# Fitting a helical minibinder to a staphylococcal IsaB protein

A phenylalanine lies among the strands of this binding site, offering a greasy ring on a surface otherwise rich in tyrosines and acidic side chains. It belongs to our target, an immunodominant staphylococcal antigen IsaB family protein from Staphylococcus agnetis.

Target sequence: MHKFTAVFLLNSVLLGYFTEDRVKANEVSSTYLENKLESEKMYNFVGNASKKATFIINKEFIDSLDNGKLRFNGYIIKQNTNSDVEYKKVFDSQVIAISNNKAKSISFYINDELVSLSDVKKVYNKDKLKHIPYTNEDARYPEDGAYIYKGDKIYLQFEVSNNYLTFVTLGSPETE

Starting binder, 66 residues: MSEEEEKELEEELKKLLEKLGEIVEEDPDPALIVKVALEHIKNKSIDSQVRYAKSFLTYLRREAKQ

In silico complex, binder last:
């Protein structure tokens, strides 16, 4: 039995994320406008992802993995951090939270047969999609296993069994 | 599905659940979402439960490596 590579590094992310630069936050109305414009351009998902999982094959969602403009259940994904984390449940998603609005990763299962691997292959760039087959004991079909879409800003990992997605993680298992 | 295939799936599910249980007991924080998901799939067909259990096990094994 081999060690698992975890998107969720429980390694000592002890310090460093909390910064003292909050002192400058008083500067401004221009900051407000910039945040508003960014928010208006973001792909925003709220709710129980397990039942609404078809967003995974939506073009705007897919684009957000490359441009980083994704808000998911109130969280923005931050991939490269050594911060302390908190494991939280938000709706039916697990959030590995860095703060009240930033997450190292977000995971959820997909109910029923809402999204197929075939659907994913039609809309995702295959050059960025890597397949990690199950081991001999776990493999029933050649295409079973984990897949990682290496978005430019956010990785999307998902598990496939019998042509259907079952489990999804936003944020890279290779973030360290 | 034949009765033999169904019996094989039941045995497979039993093994998968045993492996999942061991991992959940050793490291419960990464397993939180798996516990939630297991509650939602226990009413599904045996074939469906096997598919999800494999996914959960793979996820947890991958989390343990990081």
């Amino acid at each position: 039995m081999h060690k698992f590579t975890a998107v969720f590094l429980l390694n000592s992310v002890l310090l460093g994320y909390f910064t003292e630069d909050r002192v400058k936050a008083n500067e401004v109305s221009s900051t407000y406008l910039e945040n508003k414009l960014e928010s208006e351009k973001m792909y925003n998902f709220v709710g129980n992802a397990s039942k609404k999982a078809t967003f995974i094959i939506n073009k705007e969602f897919i684009d957000s993995l490359d441009n980083g403009k994704l808000r998911f259940n109130g969280y923005i994904i931050k991939q490269n951090t050594n911060s302390d984390v908190e494991y939280k449940k938000v709706f039916d998603s697990q959030v590995i939270a860095i703060s009240n609005n930033k997450a190292k990763s977000i995971s959820f299962y997909i109910n029923d047969e809402l999204v197929s691997l075939s659907d994913v292959k039609k809309v995702y760039n295959k050059d960025k999609l890597k397949h990690i087959p199950y081991t001999n004991e776990d493999a029933r079909y050649p295409e079973d296993g984990a897949y990682i879409y290496k978005g430019d800003k956010i990785y999307l990992q998902f598990e496939v069994s019998n042509n259907y997605l079952t489990f999804v993680t936003l944020g890279s298992p290779e973030t360290e | 599905m034949s009765e033999e295939e169904e019996k094989e799936l039941e045995e497979e599910l039993k093994k998968l659940l045993e492996k999942l249980g061991e991992i959940v007991e050793e490291d419960p924080d990464p397993a939180l979402i798996v516990k939630v998901a297991l509650e939602h799939i226990k009413n599904k067909s045996i074939d469906s439960q096997v598919r999800y259990a494999k996914s959960f096990l793979t996820y947890l094994r991958r989390e343990a490596k990081q």

That ring is the target's Phe167. The binder covers it with Ile33 from helix 2 and Phe56 and Tyr59 from helix 3. Every structure and every shift in binding here comes from computation, not experiment. Each design adds substitutions to the best design so far and is compared with it, and only improvements are kept.

## 1. What happens with I33T, A37N, Y59F and K65L?

Result: The design is a much poorer predicted binder, with no reliable placement on the target. Originally, binder Ile33 touches target Phe167, Ala37 rests against target Tyr109, and Tyr59 hydrogen-bonds to target Gln94. Making the first two polar and removing the hydroxyl from the third could each be costly.

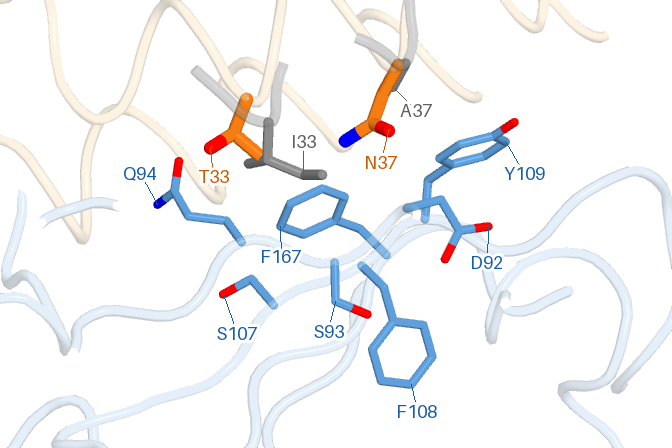
I33T and A37N overlaid on the earlier pose near target Gln94, Tyr109 and Phe167, with old side chains gray, new ones orange and target residues blue. Only one of the repeated predictions is pictured each time, with dashes for its possible hydrogen bonds; only those that persist from model to model count as bonds in the text.

## 2. How do S48V, T58N and Y59R fare in helix 3?

Result: The modelled interface improves, and all three carry forward. The pose shifts, and binder Arg59 trades the tyrosine's hydrogen bond to target Gln94 for one to Thr169, lying along Glu159 and Phe167. Arginine plausibly suits this spot by combining a greasy stem with a positive tip. Binder Val48 gains contact with target Asp112, while Asn58 keeps Tyr134 but leaves Glu159.

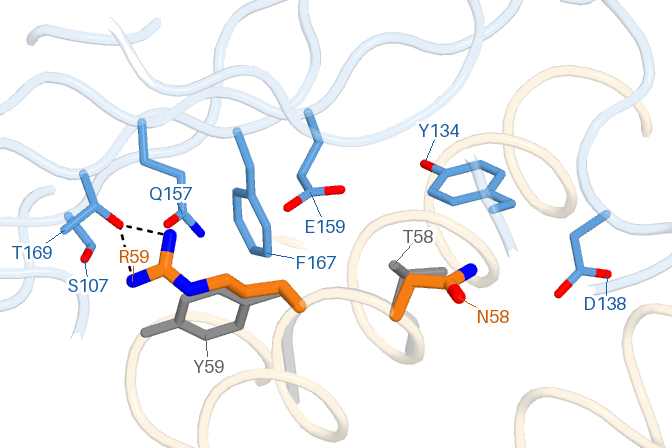
Y59R and T58N near target Tyr134, Glu159 and Thr169, with the old binder overlaid on the new pose.

## 3. What about E10Q, L32Q, K35W and R59L?

Result: This set is predicted to diminish binding. Binder Leu59 still meets target Glu159 and Phe167 but cannot hydrogen-bond to Thr169. In a shifted pose, binder Gln32 also gives up most of the leucine's contacts, including target Lys88 and Lys89. Either loss could matter.

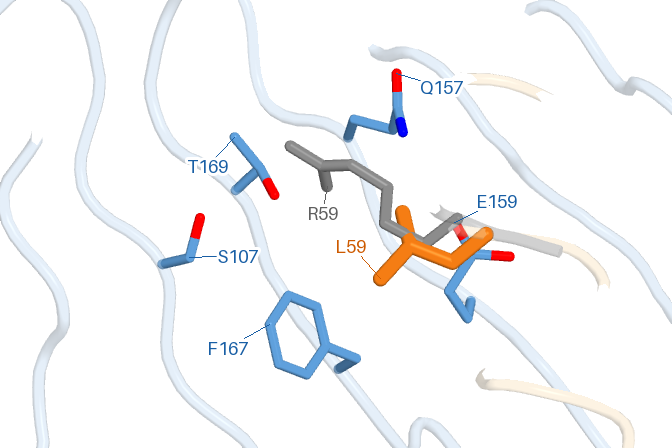
R59L beside target Glu159, Phe167 and Thr169.

## 4. Where do P30L, H40R, R51N and K54H lead?

Result: The design is far inferior by the score, and its docking is uncertain. In the best design so far, binder His40 hydrogen-bonds to target Tyr109 and Arg51 forms a salt bridge with target Asp112. Asparagine has neither the charge nor the reach for that bridge, which may be part of the cost.

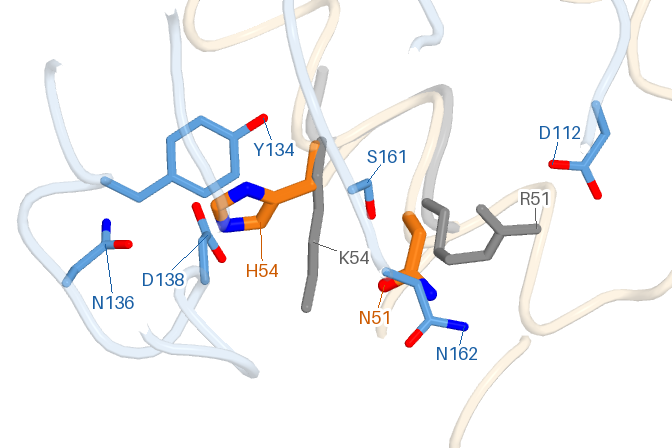
R51N and K54H overlaid on the earlier pose near target Asp112, Asp138 and Ser161.

## 5. What do V36A, K42N and K54R do?

Result: The modelled interface deteriorates. Binder Arg54 gains a salt bridge to target Asp138 but sits near the like charge of target Arg140. The smaller Ala36 only grazes target Lys89, and the binder loses both Arg51's bridge and His40's hydrogen bond. A new charge pair does not guarantee a net gain.

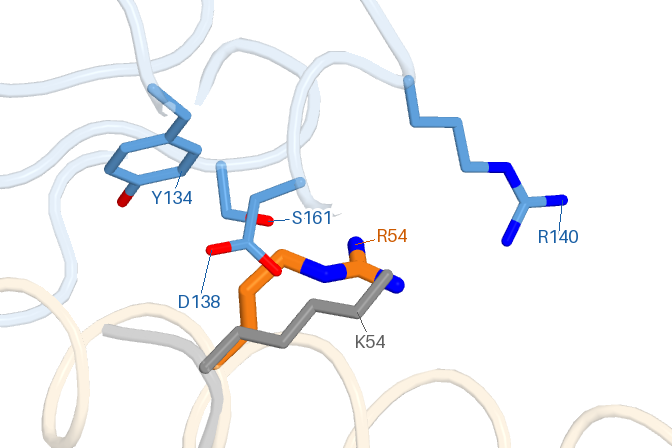
K54R near target Tyr134, Asp138 and Arg140.

## 6. How do K14R, L17M, P28A and K35E play out?

Result: They are predicted to diminish binding sharply, and no dependable pose emerges. These binder positions have little contact beforehand, apart from Lys35 against target Leu14, so the contacts do not explain the drop.

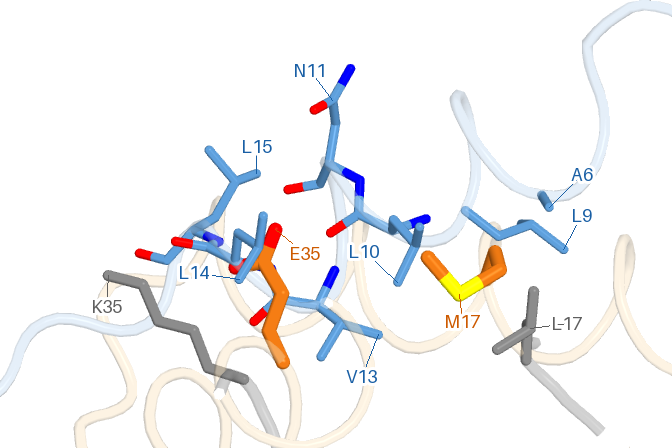
K35E and L17M overlaid on the earlier pose near target Leu9, Leu10 and Leu14.

## 7. What comes of E12R, A37L, L38V and K54N?

Result: This is a better predicted binder, and it becomes the best design so far. As the pose shifts, binder Asn54 hydrogen-bonds to target Asn136 while staying against Asp138. Binder Arg12 reaches from helix 1 to form a salt bridge with Asp138, although it also nears target Arg140. A neutral side chain at 54, with the charge supplied from elsewhere, may suit this loop. Binder Leu37 loses the alanine's contact with target Tyr109, and Val38 makes no lasting contact.

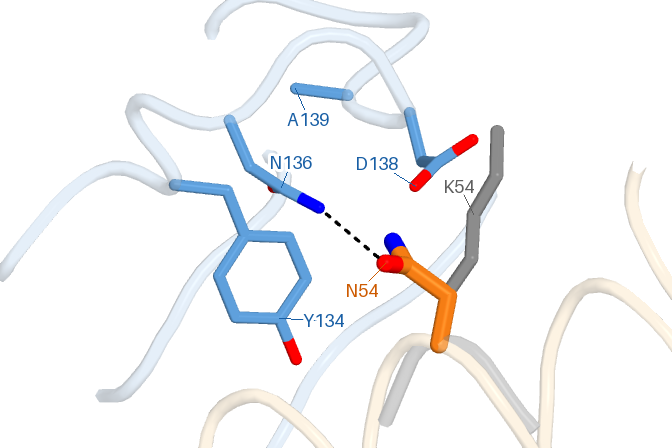
K54N beside target Tyr134, Asn136 and Asp138.

## 8. What is the effect of L32F, F56K and E63A?

Result: The design is a far poorer predicted binder, and its position cannot be trusted. F56K puts a charge where the binder's ring lay against target Phe167, probably a poor match. L32F adds bulk where leucine met target Lys88 and Lys89.

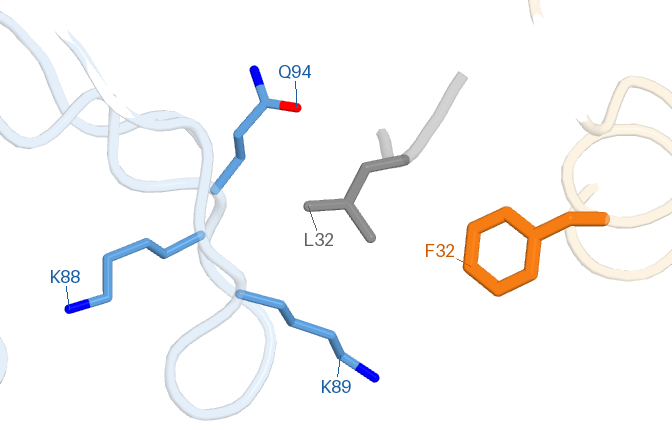
L32F overlaid on the earlier pose near target Lys88, Lys89 and Gln94.

## 9. What follows from V48E, F56L and E63K?

Result: The modelled interface deteriorates greatly. Binder Leu56 keeps contact with target Phe167, but Glu48 places a negative charge beside target Asp112. Binder Arg51 loses its bridge to that aspartate and Tyr52 loses some contact with it, although Lys44 gains a bridge. Repulsion is a plausible culprit.

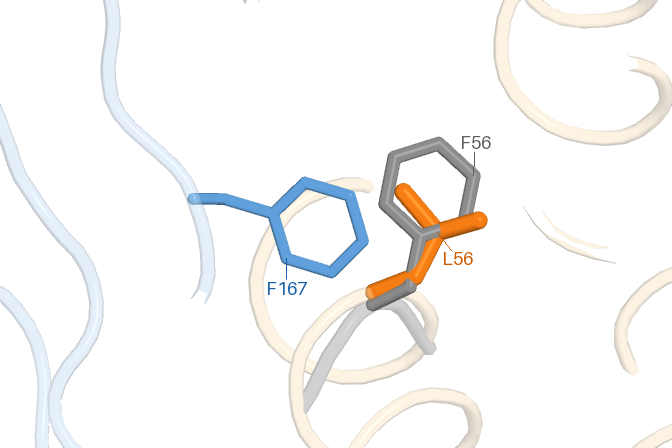
F56L beside target Phe167, with the old binder overlaid on the new pose.

## 10. How about R12K, L32Q, S55A and R62D?

Result: The design is heavily inferior by the score, with no convincing docking. Binder Ser55 had hydrogen-bonded to target Tyr134 and Thr166, which alanine's side chain cannot do. R62D turns the salt-bridge partner of target Glu159 into a like charge. Both could hurt, as could L32Q.

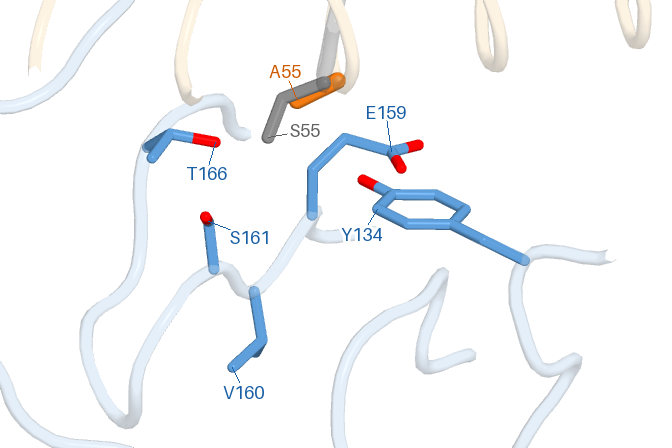
S55A overlaid on the earlier pose near target Tyr134, Glu159 and Thr166.

## 11. What changes with L32I, L37A, Y52Q and R59H?

Result: Together they are predicted to diminish binding substantially. Binder Gln52 loses the tyrosine's hydrogen bonds to the backbone of target Ile110 and Asp112, and His59 loses the arginine's to target Ser107 and Thr169. Both replacements are shorter, so reach may be the problem. Binder Ile32 only brushes its neighbours, while Ala37 regains target Tyr109.

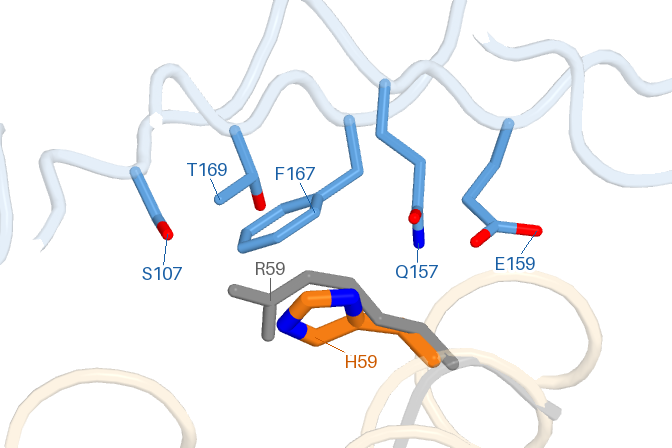
R59H near target Ser107, Glu159 and Thr169, with the old binder overlaid on the new pose.

## 12. How does the binder respond to H40V, S55Q, F56M and Q66N?

Result: It becomes a much poorer predicted binder with no settled pose. Valine cannot make binder His40's hydrogen bond to target Tyr109, and glutamine may be too long for Ser55's niche between target Tyr134 and Thr166.

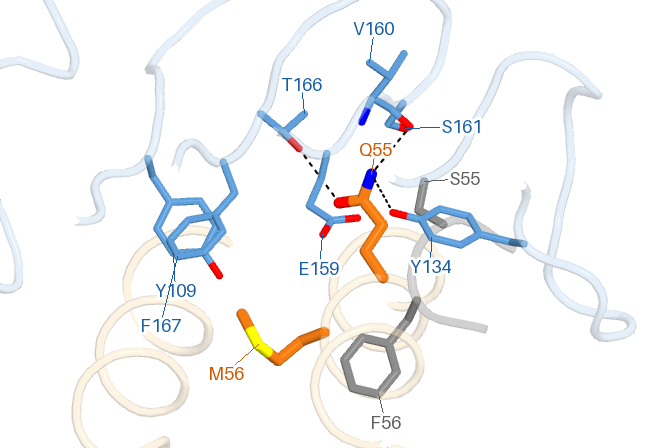
S55Q and F56M near target Tyr134, Thr166 and Phe167.

## 13. What do D29N, L37R and F56L bring?

Result: The design is far inferior by the score, and its placement is unreliable. Binder Asp29 had touched target Tyr87, Phe56 had touched target Phe167, and Leu37 had no stable partner. The contacts single out no cause.

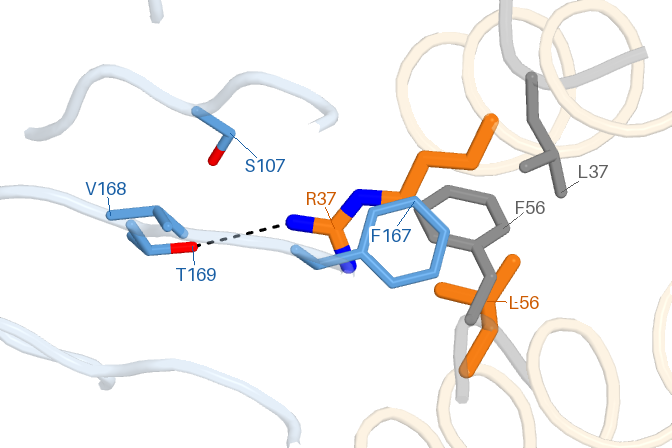
L37R and F56L near target Ser107, Phe167 and Thr169.

## 14. Where do V36L, S55D and F56V take the design?

Result: They are predicted to boost binding greatly, and all three are kept. Binder Asp55 retains the serine's hydrogen bonds to target Tyr134 and Thr166 and adds Ser161. These hydroxyls may compensate for placing an acid near target Glu159.

Binder Leu36 extends to target Gln94, and Val56 leaves Phe167 for Tyr109. Binder Ile33 and Leu37 also engage Tyr109, suggesting that the smaller valine lets the helices close around that ring. No substitution can be credited alone.

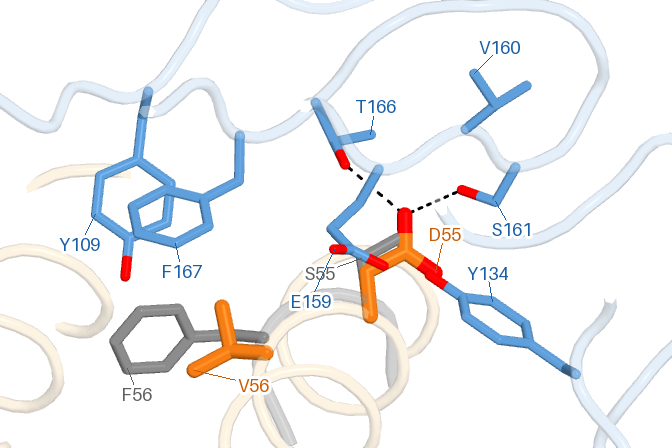
S55D and F56V near target Tyr109, Tyr134, Ser161 and Thr166.

## 15. What happens with R12K, E39K, R51I and Y52F?

Result: The modelled interface deteriorates severely, leaving no credible pose. E39K and R51I remove the charges that paired with target Lys89 and Asp112. Y52F deletes the hydroxyl that could bond to the backbone of target Ile110 and Asp112.

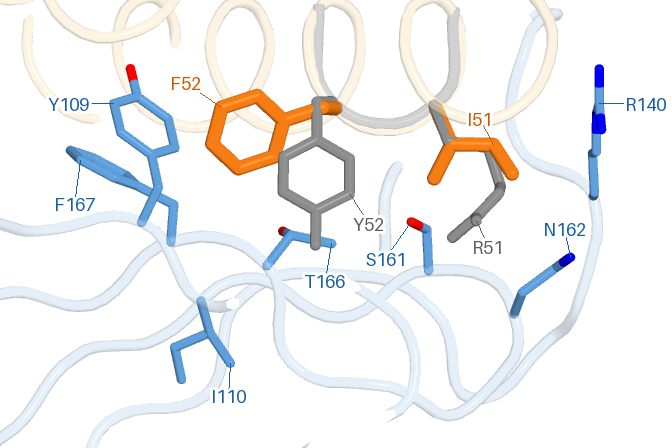
Y52F and R51I overlaid on the earlier pose near target Tyr109, Ile110 and Thr166.

## 16. How do Y52F, D55W and R59K fare?

Result: This is a far poorer predicted binder, and its docking is doubtful. Besides the missing hydroxyl at binder position 52, tryptophan probably overfills Asp55's polar niche. Lysine keeps Arg59's charge but may not reach both target Glu159 and Thr169.

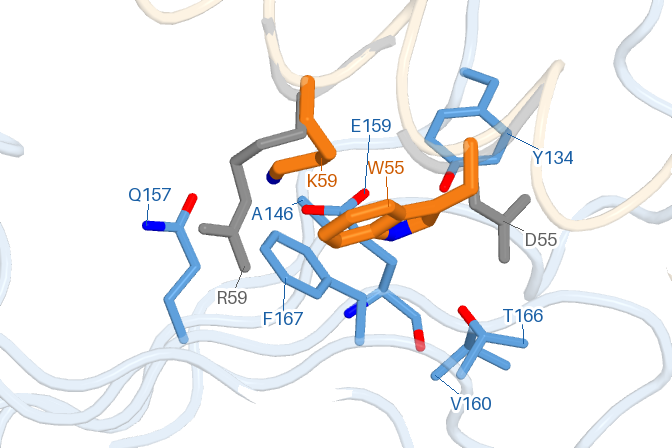
D55W and R59K overlaid on the earlier pose near target Tyr134, Glu159 and Thr166.

## 17. What about R12L, L37F and V48Y?

Result: They are predicted to diminish binding steeply, and the pose is unresolved. Leucine cannot form binder Arg12's bridge to target Asp138. The new rings may crowd target Tyr109 and Asp112, where binder Leu37 and Val48 sat.

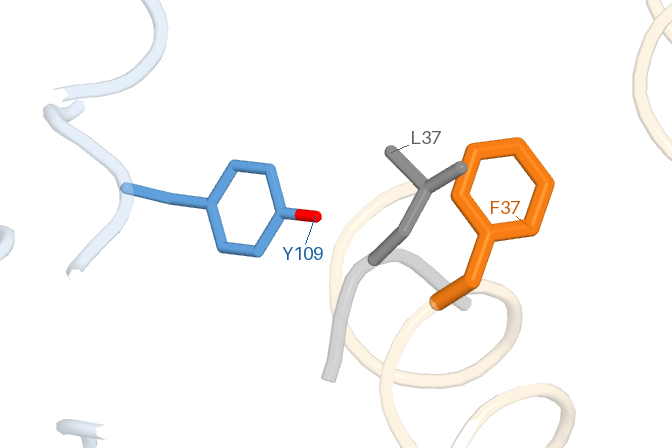
L37F overlaid on the earlier pose beside target Tyr109.

## What does this target want?

Design 14 is the best overall, a far better predicted binder than the start, with a confidently modelled interface.

Final binder: MSEEEEKELEERLKKLLEKLGEIVEEDPDPALIVKLLVEHIKNKSIDVQVRYANDVLNRLRREAKQ

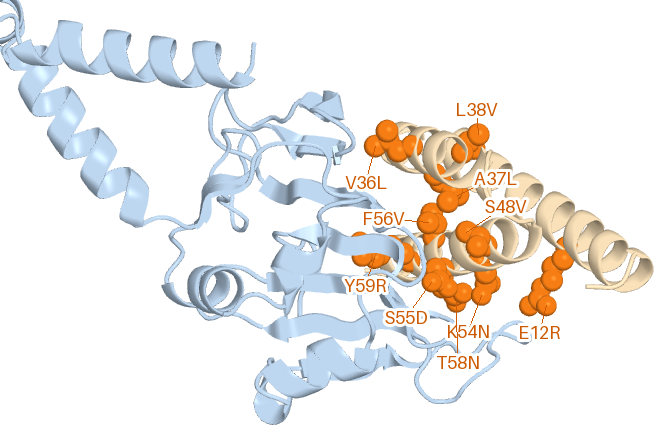
The final complex, with the target pale blue, the binder pale orange and side chains that differ from the start as orange spheres.

Because substitutions came in groups, individual preferences remain inferences. The predictions favor aliphatic side chains at binder positions 33, 36, 37 and 56 around target Tyr109, with Leu32 alongside near target Tyr87. They also favor binder Tyr52 reaching the target backbone, Asp55 among the hydroxyls of target Tyr134, Ser161 and Thr166, and Asn54 at target Asn136.

Around these, the favored charges are complementary: binder arginines at 12 for target Asp138, at 51 for Asp112, and at 59 and 62 for Glu159, with binder Glu39 and Asp47 facing target Lys89 and Arg140. The predictions argue against acids at binder positions 48 and 62, a charge at 56, bulky side chains at 55, and giving up the hydrogen-bonding reach of Tyr52 or Arg59.